Designing a minibinder for bacterial ribosomal protein bS20

The target is the bacterial small ribosomal subunit protein bS20: MPNIKSAIKRVKTSNERNAQNATVKSSMRTAVKKAEAAASNGAENAKELTNDAIRQLDKAAQKGLIHKNAASRQKSRLMKKAN

The starting minibinder is: NPLSDKIVDDVPMRLLDIEMKVANIAKNPAAAIAEGAPGGSPAAARAIIRLKKAEAEKLLDTVQSLTDVKNKVNRDPAIDDTKDVISEIDRILQ

Modelled complex:
């Protein structure tokens, strides 16, 4: 016996998760771009923006949205540039 | 040379974009439609992933040809990172 209400809820929950993953990827990309720009311009908040980008790269990698090697490359580059 | 420096400086974001698109398409072939595929078939998705590999190969050739960059410290890691991305895409295409 199919449980139509449970099936509807599972589809809704899956769609919400897909939208959250798209937001995580978009936010991560923006954070990396901000940190890059701040470090290149010598902004005083470059270290803060770099730390935020690192957190978001790690989050995206843990969710499987980018490979861990991609996260590691980006983190290493950003840390060098901020220092 | 400011133009060569900009090309090298842009490599990390270009690689991140390539890697994100390849990972998404490998996981969900229908995502290839956003990248120009005529449909979401596995064959169409792999064709788009091969195009992303070709983009990375062209980037590698471009960066390797630059001899007048102000900050050579950024060029060599950019070359190594681009080679790594190409290898990762090859593993996906196996």
């Amino acid at each position: 016996m199919p449980n139509i209400k449970s099936a509807i809820k599972r589809v809704k929950t899956s769609n919400e998760r897909n939208a959250q993953n798209a937001t995580v990827k978009s936010s991560m990309r923006t954070a990396v771009k901000k940190a890059e720009a701040a470090a290149s311009n010598g902004a005083e908040n470059a270290k803060e923006l770099t730390n935020d980008a690192i957190r978001q790269l790690d989050k995206a990698a843990q969710k499987g949205l980018i490979h861990k090697n991609a996260a590691s490359r980006q983190k290493s580059r950003l840390m060098k540039k901020a220092n | 040379n400011p133009l060569s420096d900009k090309i090298v400086d842009d490599v990390p974001m270009r690689l991140l974009d390539i890697e994100m698109k390849v990972a998404n398409i490998a996981k969900n072939p229908a995502a290839a439609i956003a990248e120009g595929a005529p449909g979401g078939s596995p064959a169409a998705a792999r064709a788009i992933i091969r195009l992303k590999k070709a983009e990375a190969e062209k980037l590698l050739d471009t960066v390797q040809s630059l001899t007048d960059v102000k900050n050579k410290v950024n060029r060599d890691p950019a070359i190594d990172d681009t080679k790594d991305v190409i290898s990762e895409i090859d593993r996906i295409l196996q």

Every structure and outcome described here is a computational prediction, and none is a laboratory measurement.

Due to the binder mutation Pro12Gly, the predicted interaction is greatly reinforced. The starting design has no reliable placement on the target, whereas the variant docks with the backbone of Gly12, in helix 1, hydrogen bonded to the target's Gln74. Proline has a rigid ring and no amide hydrogen, so removing it may relieve crowding or let the helix settle against the target. This variant becomes the incumbent, the design on which new mutations are made and against which they are judged.

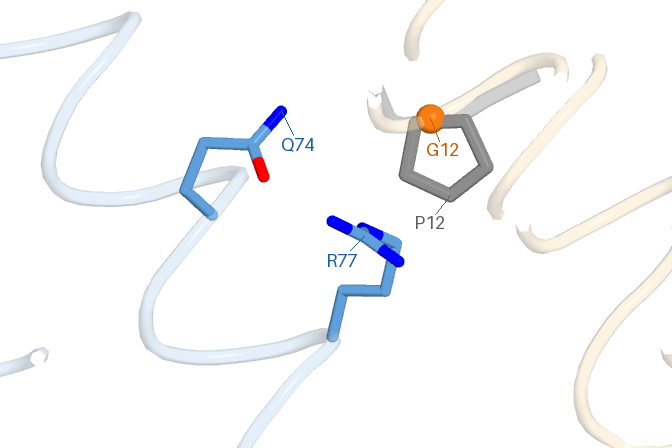
Pro12Gly near the target's Gln74 and Arg77, with the old side chain in gray, the new one in orange and target residues in blue. Here and below, any dashes link polar atoms that lie close in one sampled model; a bond that most other predictions lack is treated as absent in the text.

With Met13Asp, the binder is predicted to hold the target far more loosely. In the incumbent, Met13 of helix 1 lies against the target's Arg29, Val32 and Lys33, and the variant has no dependable docking. Although arginine and lysine end in positive charges, their stems are hydrocarbon. Together with valine they probably offer a greasy surface that suits flexible methionine much better than a short carboxylate. Met13 stays.

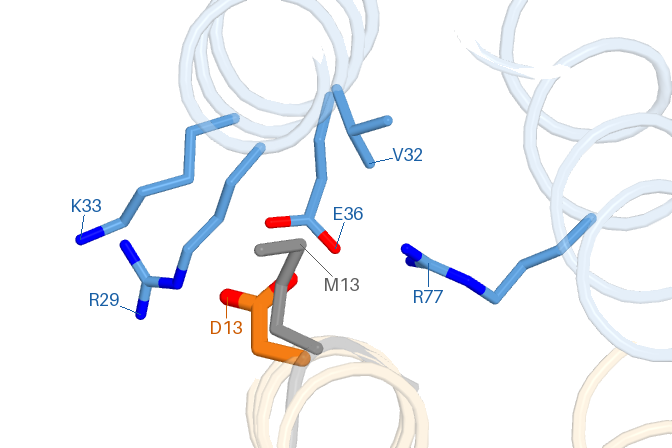
Met13Asp laid onto the earlier pose, with the target's Arg29, Val32, Lys33, Glu36 and Arg77.

The Leu16Asp and Ala54Glu variant is expected to bind more weakly than the incumbent. Leu16, in helix 1, rests on the target's Met28, Val32 and Gln74. With aspartate there, the binder shifts, and the new side chain forms a salt bridge to Arg29 and touches Ile66. The binder's Asp9 also trades the target's Glu36 and Arg77 for Lys33, while its Glu19 meets His67. Position 54, in helix 3, makes no lasting contact in either form. The new ion pairs apparently do not repay the lost nonpolar packing, and both mutations are dropped.

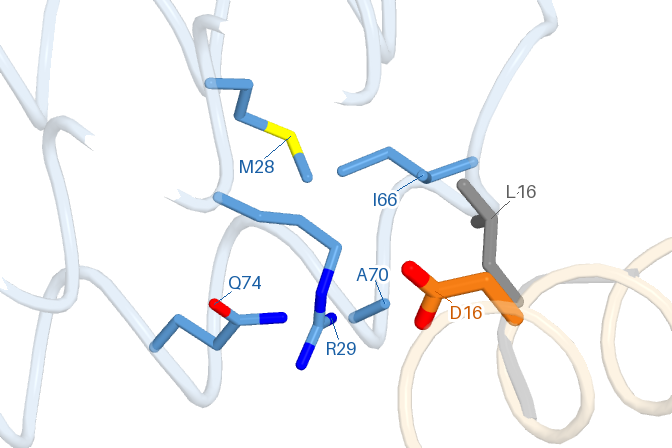
Leu16Asp with the old binder laid onto the new pose, beside the target's Met28, Arg29, Ile66, Ala70 and Gln74.

Together, Pro77Asp and Glu88Asp strengthen the modelled interaction. Both lie in helix 4. Pro77 only grazes the target's Lys80, whereas Asp77 forms a salt bridge with it, and Asp88 keeps the bridge that Glu88 made to the target's Arg73. Elsewhere, the binder's Asp9 gives up a bridge to Arg77 but escapes the like charge of Glu36. Better charge matching is a plausible explanation, though neither mutation can be credited alone. This variant becomes the incumbent.

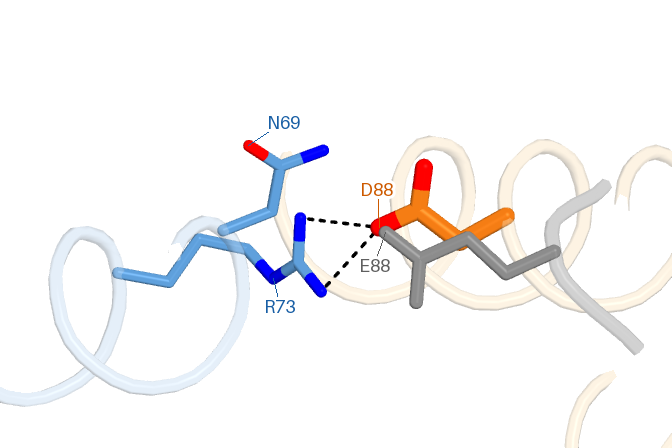
Glu88Asp with the target's Asn69 and Arg73.

For Met13His with Asp17Ser, the prediction is a much looser hold on the target. The incumbent uses Met13 to cover the target's Arg29, Val32 and Lys33, and Asp17, one helical turn along, to pair with the charge of Arg29. Histidine is more polar and less pliable than methionine, and serine is uncharged. Either change could explain why no convincing complex emerges, and neither is kept.

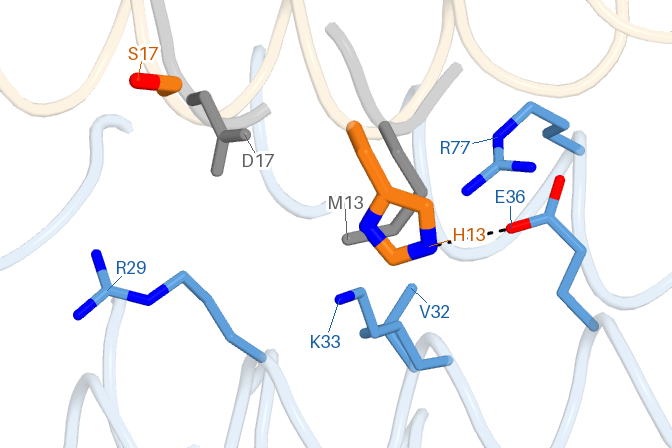
Met13His and Asp17Ser with the target's Arg29, Val32, Lys33, Glu36 and Arg77.

The Asp9Ser and Asn24Phe variant should, by prediction, bind about as well as the incumbent. Both positions are in helix 1. Asp9 now bridges to the target's Lys81, while Ser9 merely brushes Lys81 and Glu36. Residue 24 skims the target's Lys25 as either asparagine or phenylalanine. These positions seem peripheral, since an ion pair is lost and a large ring added with little net effect. The incumbent is retained.

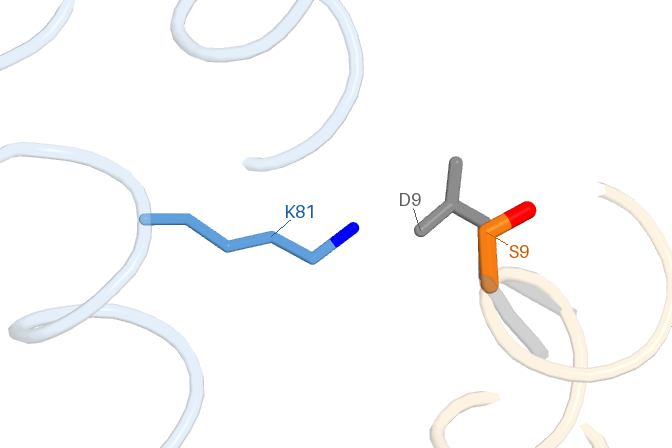
Asp9Ser with the target's Lys81.

Glu19Asp and Met20Ile, both in helix 1, reinforce the predicted interaction. Asp19 does what Glu19 did, sitting against the target's Ala70 and bridging to Arg73. Ile20 keeps methionine's contact with the target's Met28 but lets go of Lys25. Nearby, the binder's Leu16 gains contact with Arg29, and its Asn24 gains a hydrogen bond to Lys25. The two more compact side chains may let the helix seat more snugly, although their contributions cannot be separated. Both are carried forward in the new incumbent.

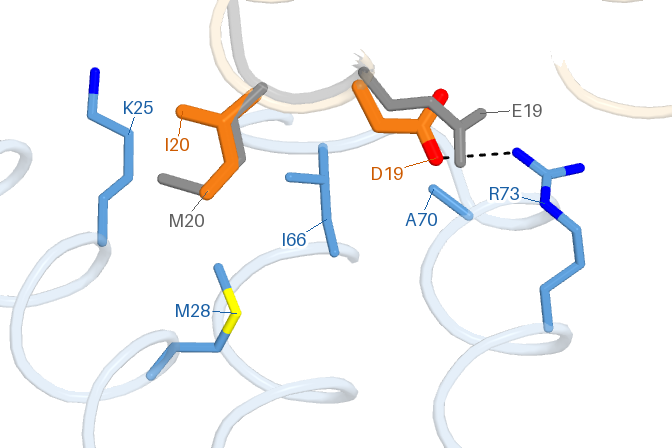
Met20Ile and Glu19Asp with the target's Lys25, Met28, Ile66, Ala70 and Arg73.

With Gly12Thr and Asp81Glu, the computed grip on the target is far weaker. Thr12 keeps the backbone bond to the target's Gln74, adds hydrogen bonds to Glu36 and Arg77, and lies against Arg77. In helix 4, Glu81 preserves the contact with Arg73 and also reaches Gln74 and Arg77. Against these gains, the binder's Asn24 and Asp88 lose their hydrogen bonds to Lys25 and Asn69, and its Asp9, while bonding to Ser40, returns to the repulsive Glu36. The larger side chains may disturb the fit elsewhere, so added local contacts need not mean a better design. The variant is set aside.

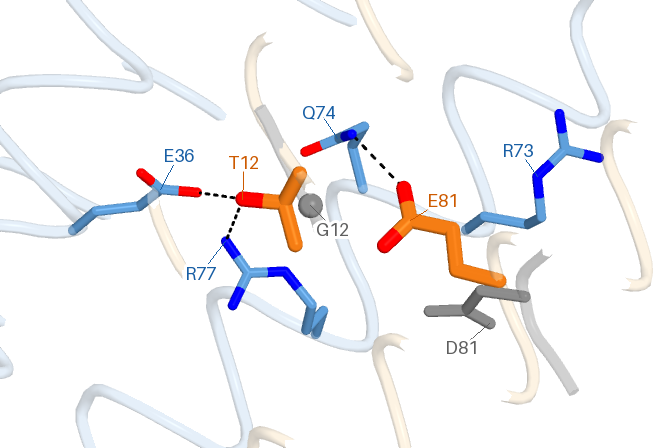
Gly12Thr and Asp81Glu with the target's Glu36, Arg73, Gln74 and Arg77.

The Leu16Ile and Asp19Asn variant is expected to bind much more weakly than the incumbent. Both mutations look conservative, yet the binder no longer finds a reliable position. Isoleucine branches closer to the backbone than leucine and may fit poorly among the target's Met28, Arg29, Val32 and Gln74. Asparagine resembles aspartate in shape but lacks the charge to pair with Arg73. The loss could stem from either, and both are discarded.

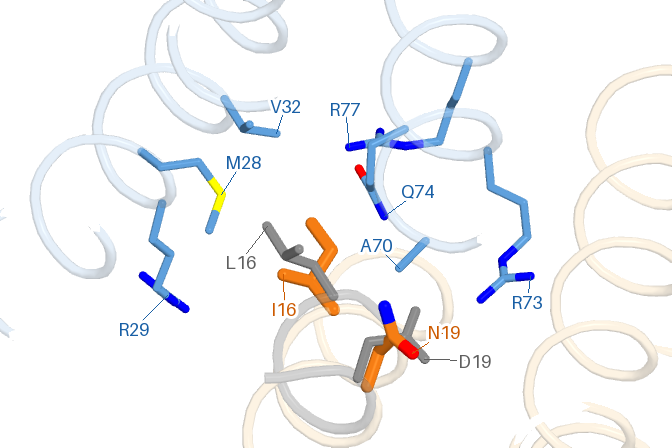
Leu16Ile and Asp19Asn laid onto the earlier pose, with the target's Met28, Arg29, Val32, Ala70, Arg73, Gln74 and Arg77.

Val85Asp and Asp88Tyr, in helix 4, severely undermine the modelled interaction. Asp85 forms a salt bridge with the target's Arg73, which valine scarcely reached. Tyr88, however, leans on His67 in place of aspartate's bridge to Arg73 and hydrogen bond to Asn69. The binder's Ile20 picks up Ile66, but its Leu16 leaves Met28 and its Asp81 leaves Arg73. An acid at 85 seems unable to stand in for the one at 88, and the incumbent stands.

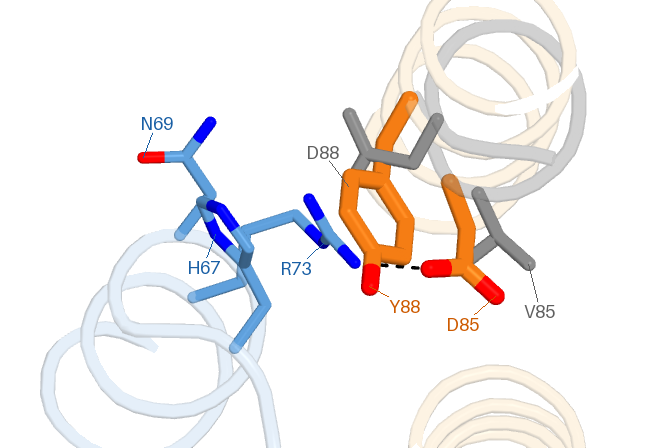
Asp88Tyr and Val85Asp with the target's His67, Asn69 and Arg73.

Given Met13Trp and Asp84Lys, the binder is predicted to attach far less tightly. No trustworthy docking remains. Tryptophan is hydrophobic, but its rigid rings may not fit where methionine lies along the target's Arg29, Val32 and Lys33. In helix 4, Asp84 rests against the target's Arg73, so lysine there would bring two positive charges together. Either could be responsible, and neither is adopted.

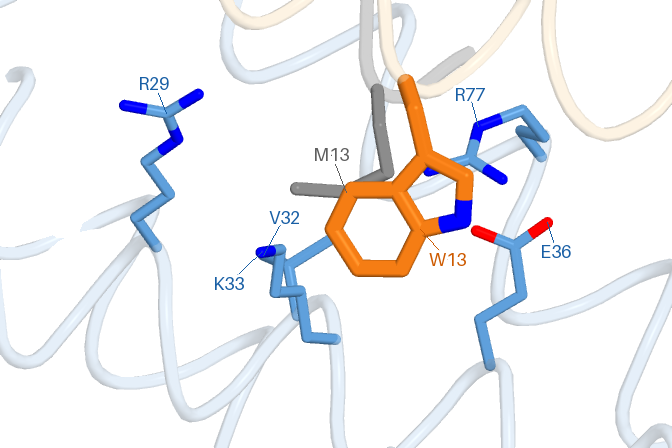
Met13Trp with the target's Arg29, Val32, Lys33, Glu36 and Arg77.

Much weaker binding is expected of the Asp77Asn and Asp88Phe variant. Neither new side chain keeps a steady hold on the target, so helix 4 forfeits the links from these positions to Lys80, Asn69 and Arg73. Helix 1 is affected too: Leu16 loses the target's Arg29, Asn24 loses Lys25, and Ile20 moves from Met28 to Ile66. This suggests that the acids of helix 4 help to position the whole binder. Both aspartates stay.

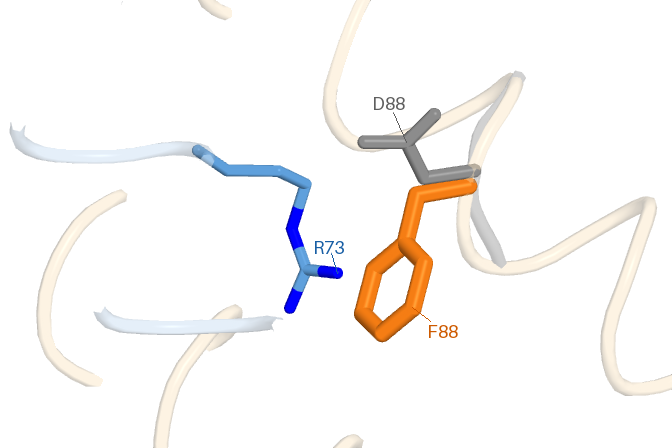
Asp88Phe with the old binder laid onto the new pose, beside the target's Arg73.

Leu16Val alone sharply undermines the predicted interaction. Leucine spans the target's Met28, Arg29, Val32 and Gln74, but with valine the binder has no well-defined placement. Because this is a single mutation, it shows that nonpolar character is not enough at position 16. Valine is shorter, branches near the backbone and is less favorable in helices, so leucine's reach and shape probably matter. Leu16 is kept.

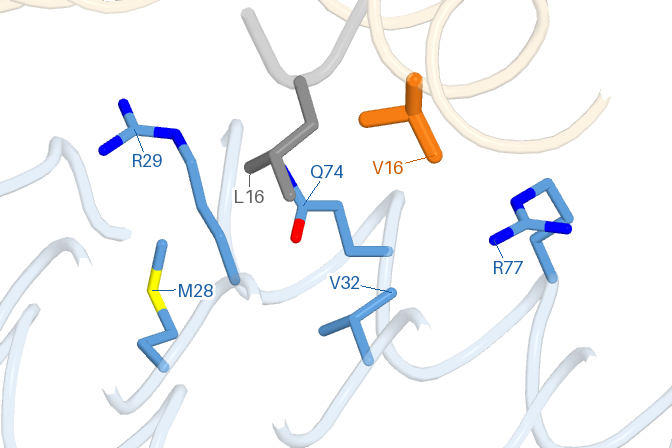
Leu16Val with the target's Met28, Arg29, Val32, Gln74 and Arg77.

With Gly12Pro and Asp84Gly, the modelled complex is far looser. The restored proline keeps the backbone bond to the target's Gln74 and presses against Glu36 and Arg77, while Gly84 all but loses contact with Arg73. The binder's Asn24 lets go of Lys25, and its Ile20 gains Ile66. Since the Gln74 bond survives, it is unlikely to account for glycine's advantage at position 12. Both proline and threonine meet Glu36 and Arg77, which points to crowding, although glycine at 84 could also weaken helix 4. The incumbent is unchanged.

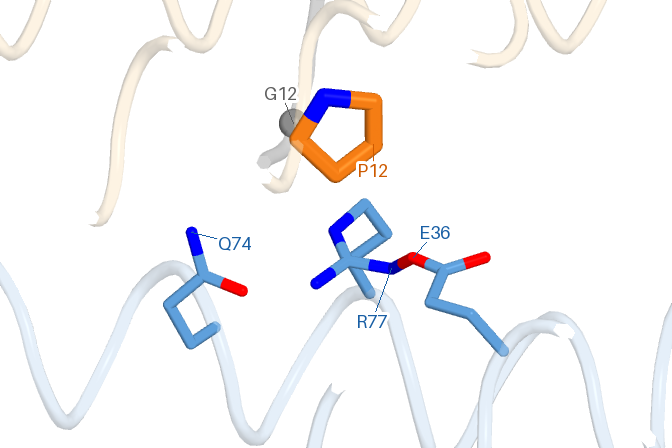
Gly12Pro with the target's Glu36, Gln74 and Arg77.

The Leu16His and Asp88Tyr variant is predicted to bind far more weakly than the incumbent. Histidine brings a flat, polar ring to leucine's site on the target's Met28, Arg29, Val32 and Gln74, and tyrosine removes the carboxylate that engages Asn69 and Arg73. With likely anchors altered in both helices, no credible complex is found. Neither mutation is kept.

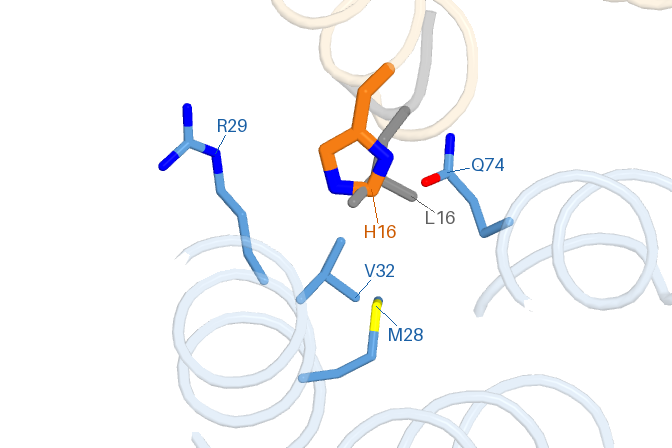
Leu16His laid onto the earlier pose, with the target's Met28, Arg29, Val32 and Gln74.

Due to Asp17Glu and Asp19Trp, the computed interaction is greatly weakened. The binder's placement becomes uncertain. Glutamate retains the charge that pairs with the target's Arg29, though on a longer arm. Tryptophan cannot bridge to Arg73 and puts considerable bulk beside Ala70. It is the more drastic change and the likelier cause, but the pair does not establish this. Both are dropped.

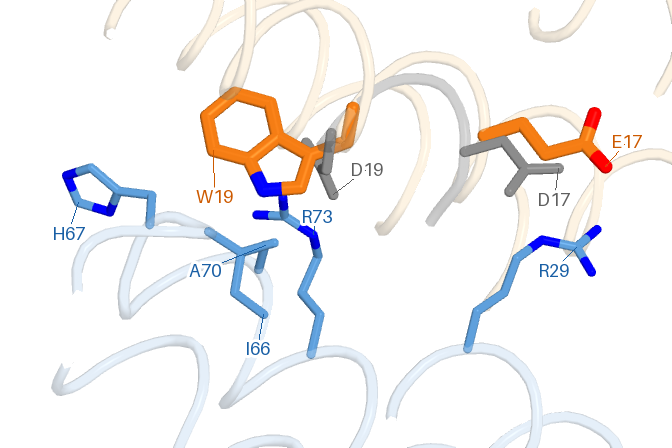
Asp19Trp and Asp17Glu laid onto the earlier pose, with the target's Arg29, Ile66, His67, Ala70 and Arg73.

For Asp17Arg with Lys27Met, a far looser hold on the target is predicted. Again there is no dependable docking. Lys27, in helix 1, only brushes the target's Lys63, Gly64 and Leu65, so its contacts explain little. Arg17 replaces a salt bridge partner of the target's Arg29 with a like charge, making repulsion a reasonable inference. The incumbent is retained.

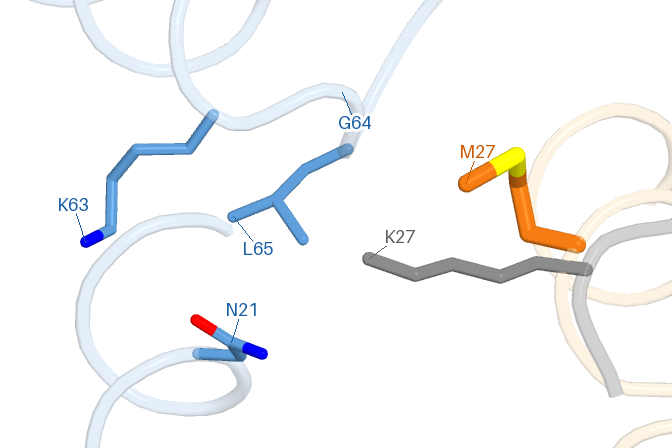
Lys27Met laid onto the earlier pose, with the target's Asn21, Lys63, Gly64 and Leu65.

The best design overall carries Pro12Gly, Glu19Asp, Met20Ile, Pro77Asp and Glu88Asp. It is predicted to bind far better than the starting design, through a confidently modelled interface.

Its sequence is: NPLSDKIVDDVGMRLLDIDIKVANIAKNPAAAIAEGAPGGSPAAARAIIRLKKAEAEKLLDTVQSLTDVKNKVNRDDAIDDTKDVISDIDRILQ

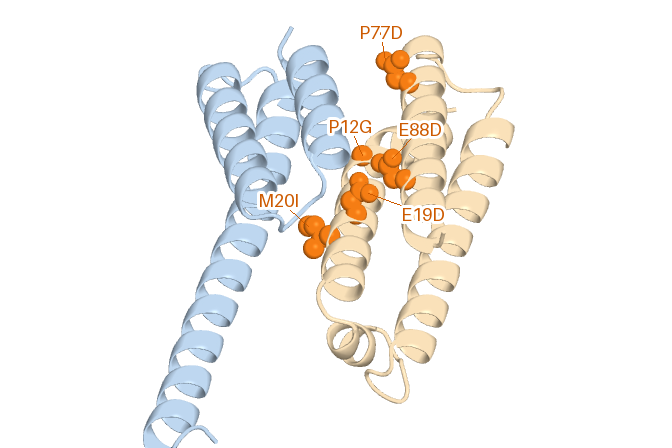
The final complex, with the target in pale blue, the binder in pale orange and side chains that differ from the start as orange spheres.

The predictions favor a binder that lays nonpolar side chains across the target's Met28, Val32 and the stems of Arg29 and Lys33, with acids placed to meet the surrounding positive charges. In helix 1, this means flexible methionine at 13, leucine at 16 and a compact hydrophobe such as isoleucine at 20. Glycine is preferred at 12, where the backbone approaches the target's Gln74. Single mutations support the choices at 12, 13 and 16, while the other preferences rest on paired changes and contacts.

The favored acids are aspartates: at binder position 17 for the target's Arg29, at 77 for Lys80, and at 19, 81, 84 and 88 around Arg73, with Asp88 also bonding to Asn69. Positions 9 and 24 appear more tolerant. The predictions argue against adding bulk at 12, putting polar or differently shaped side chains at 13 and 16, and exchanging the interface aspartates for neutral, aromatic or positive residues. They also give little reward for a new contact that comes at the expense of the existing fit.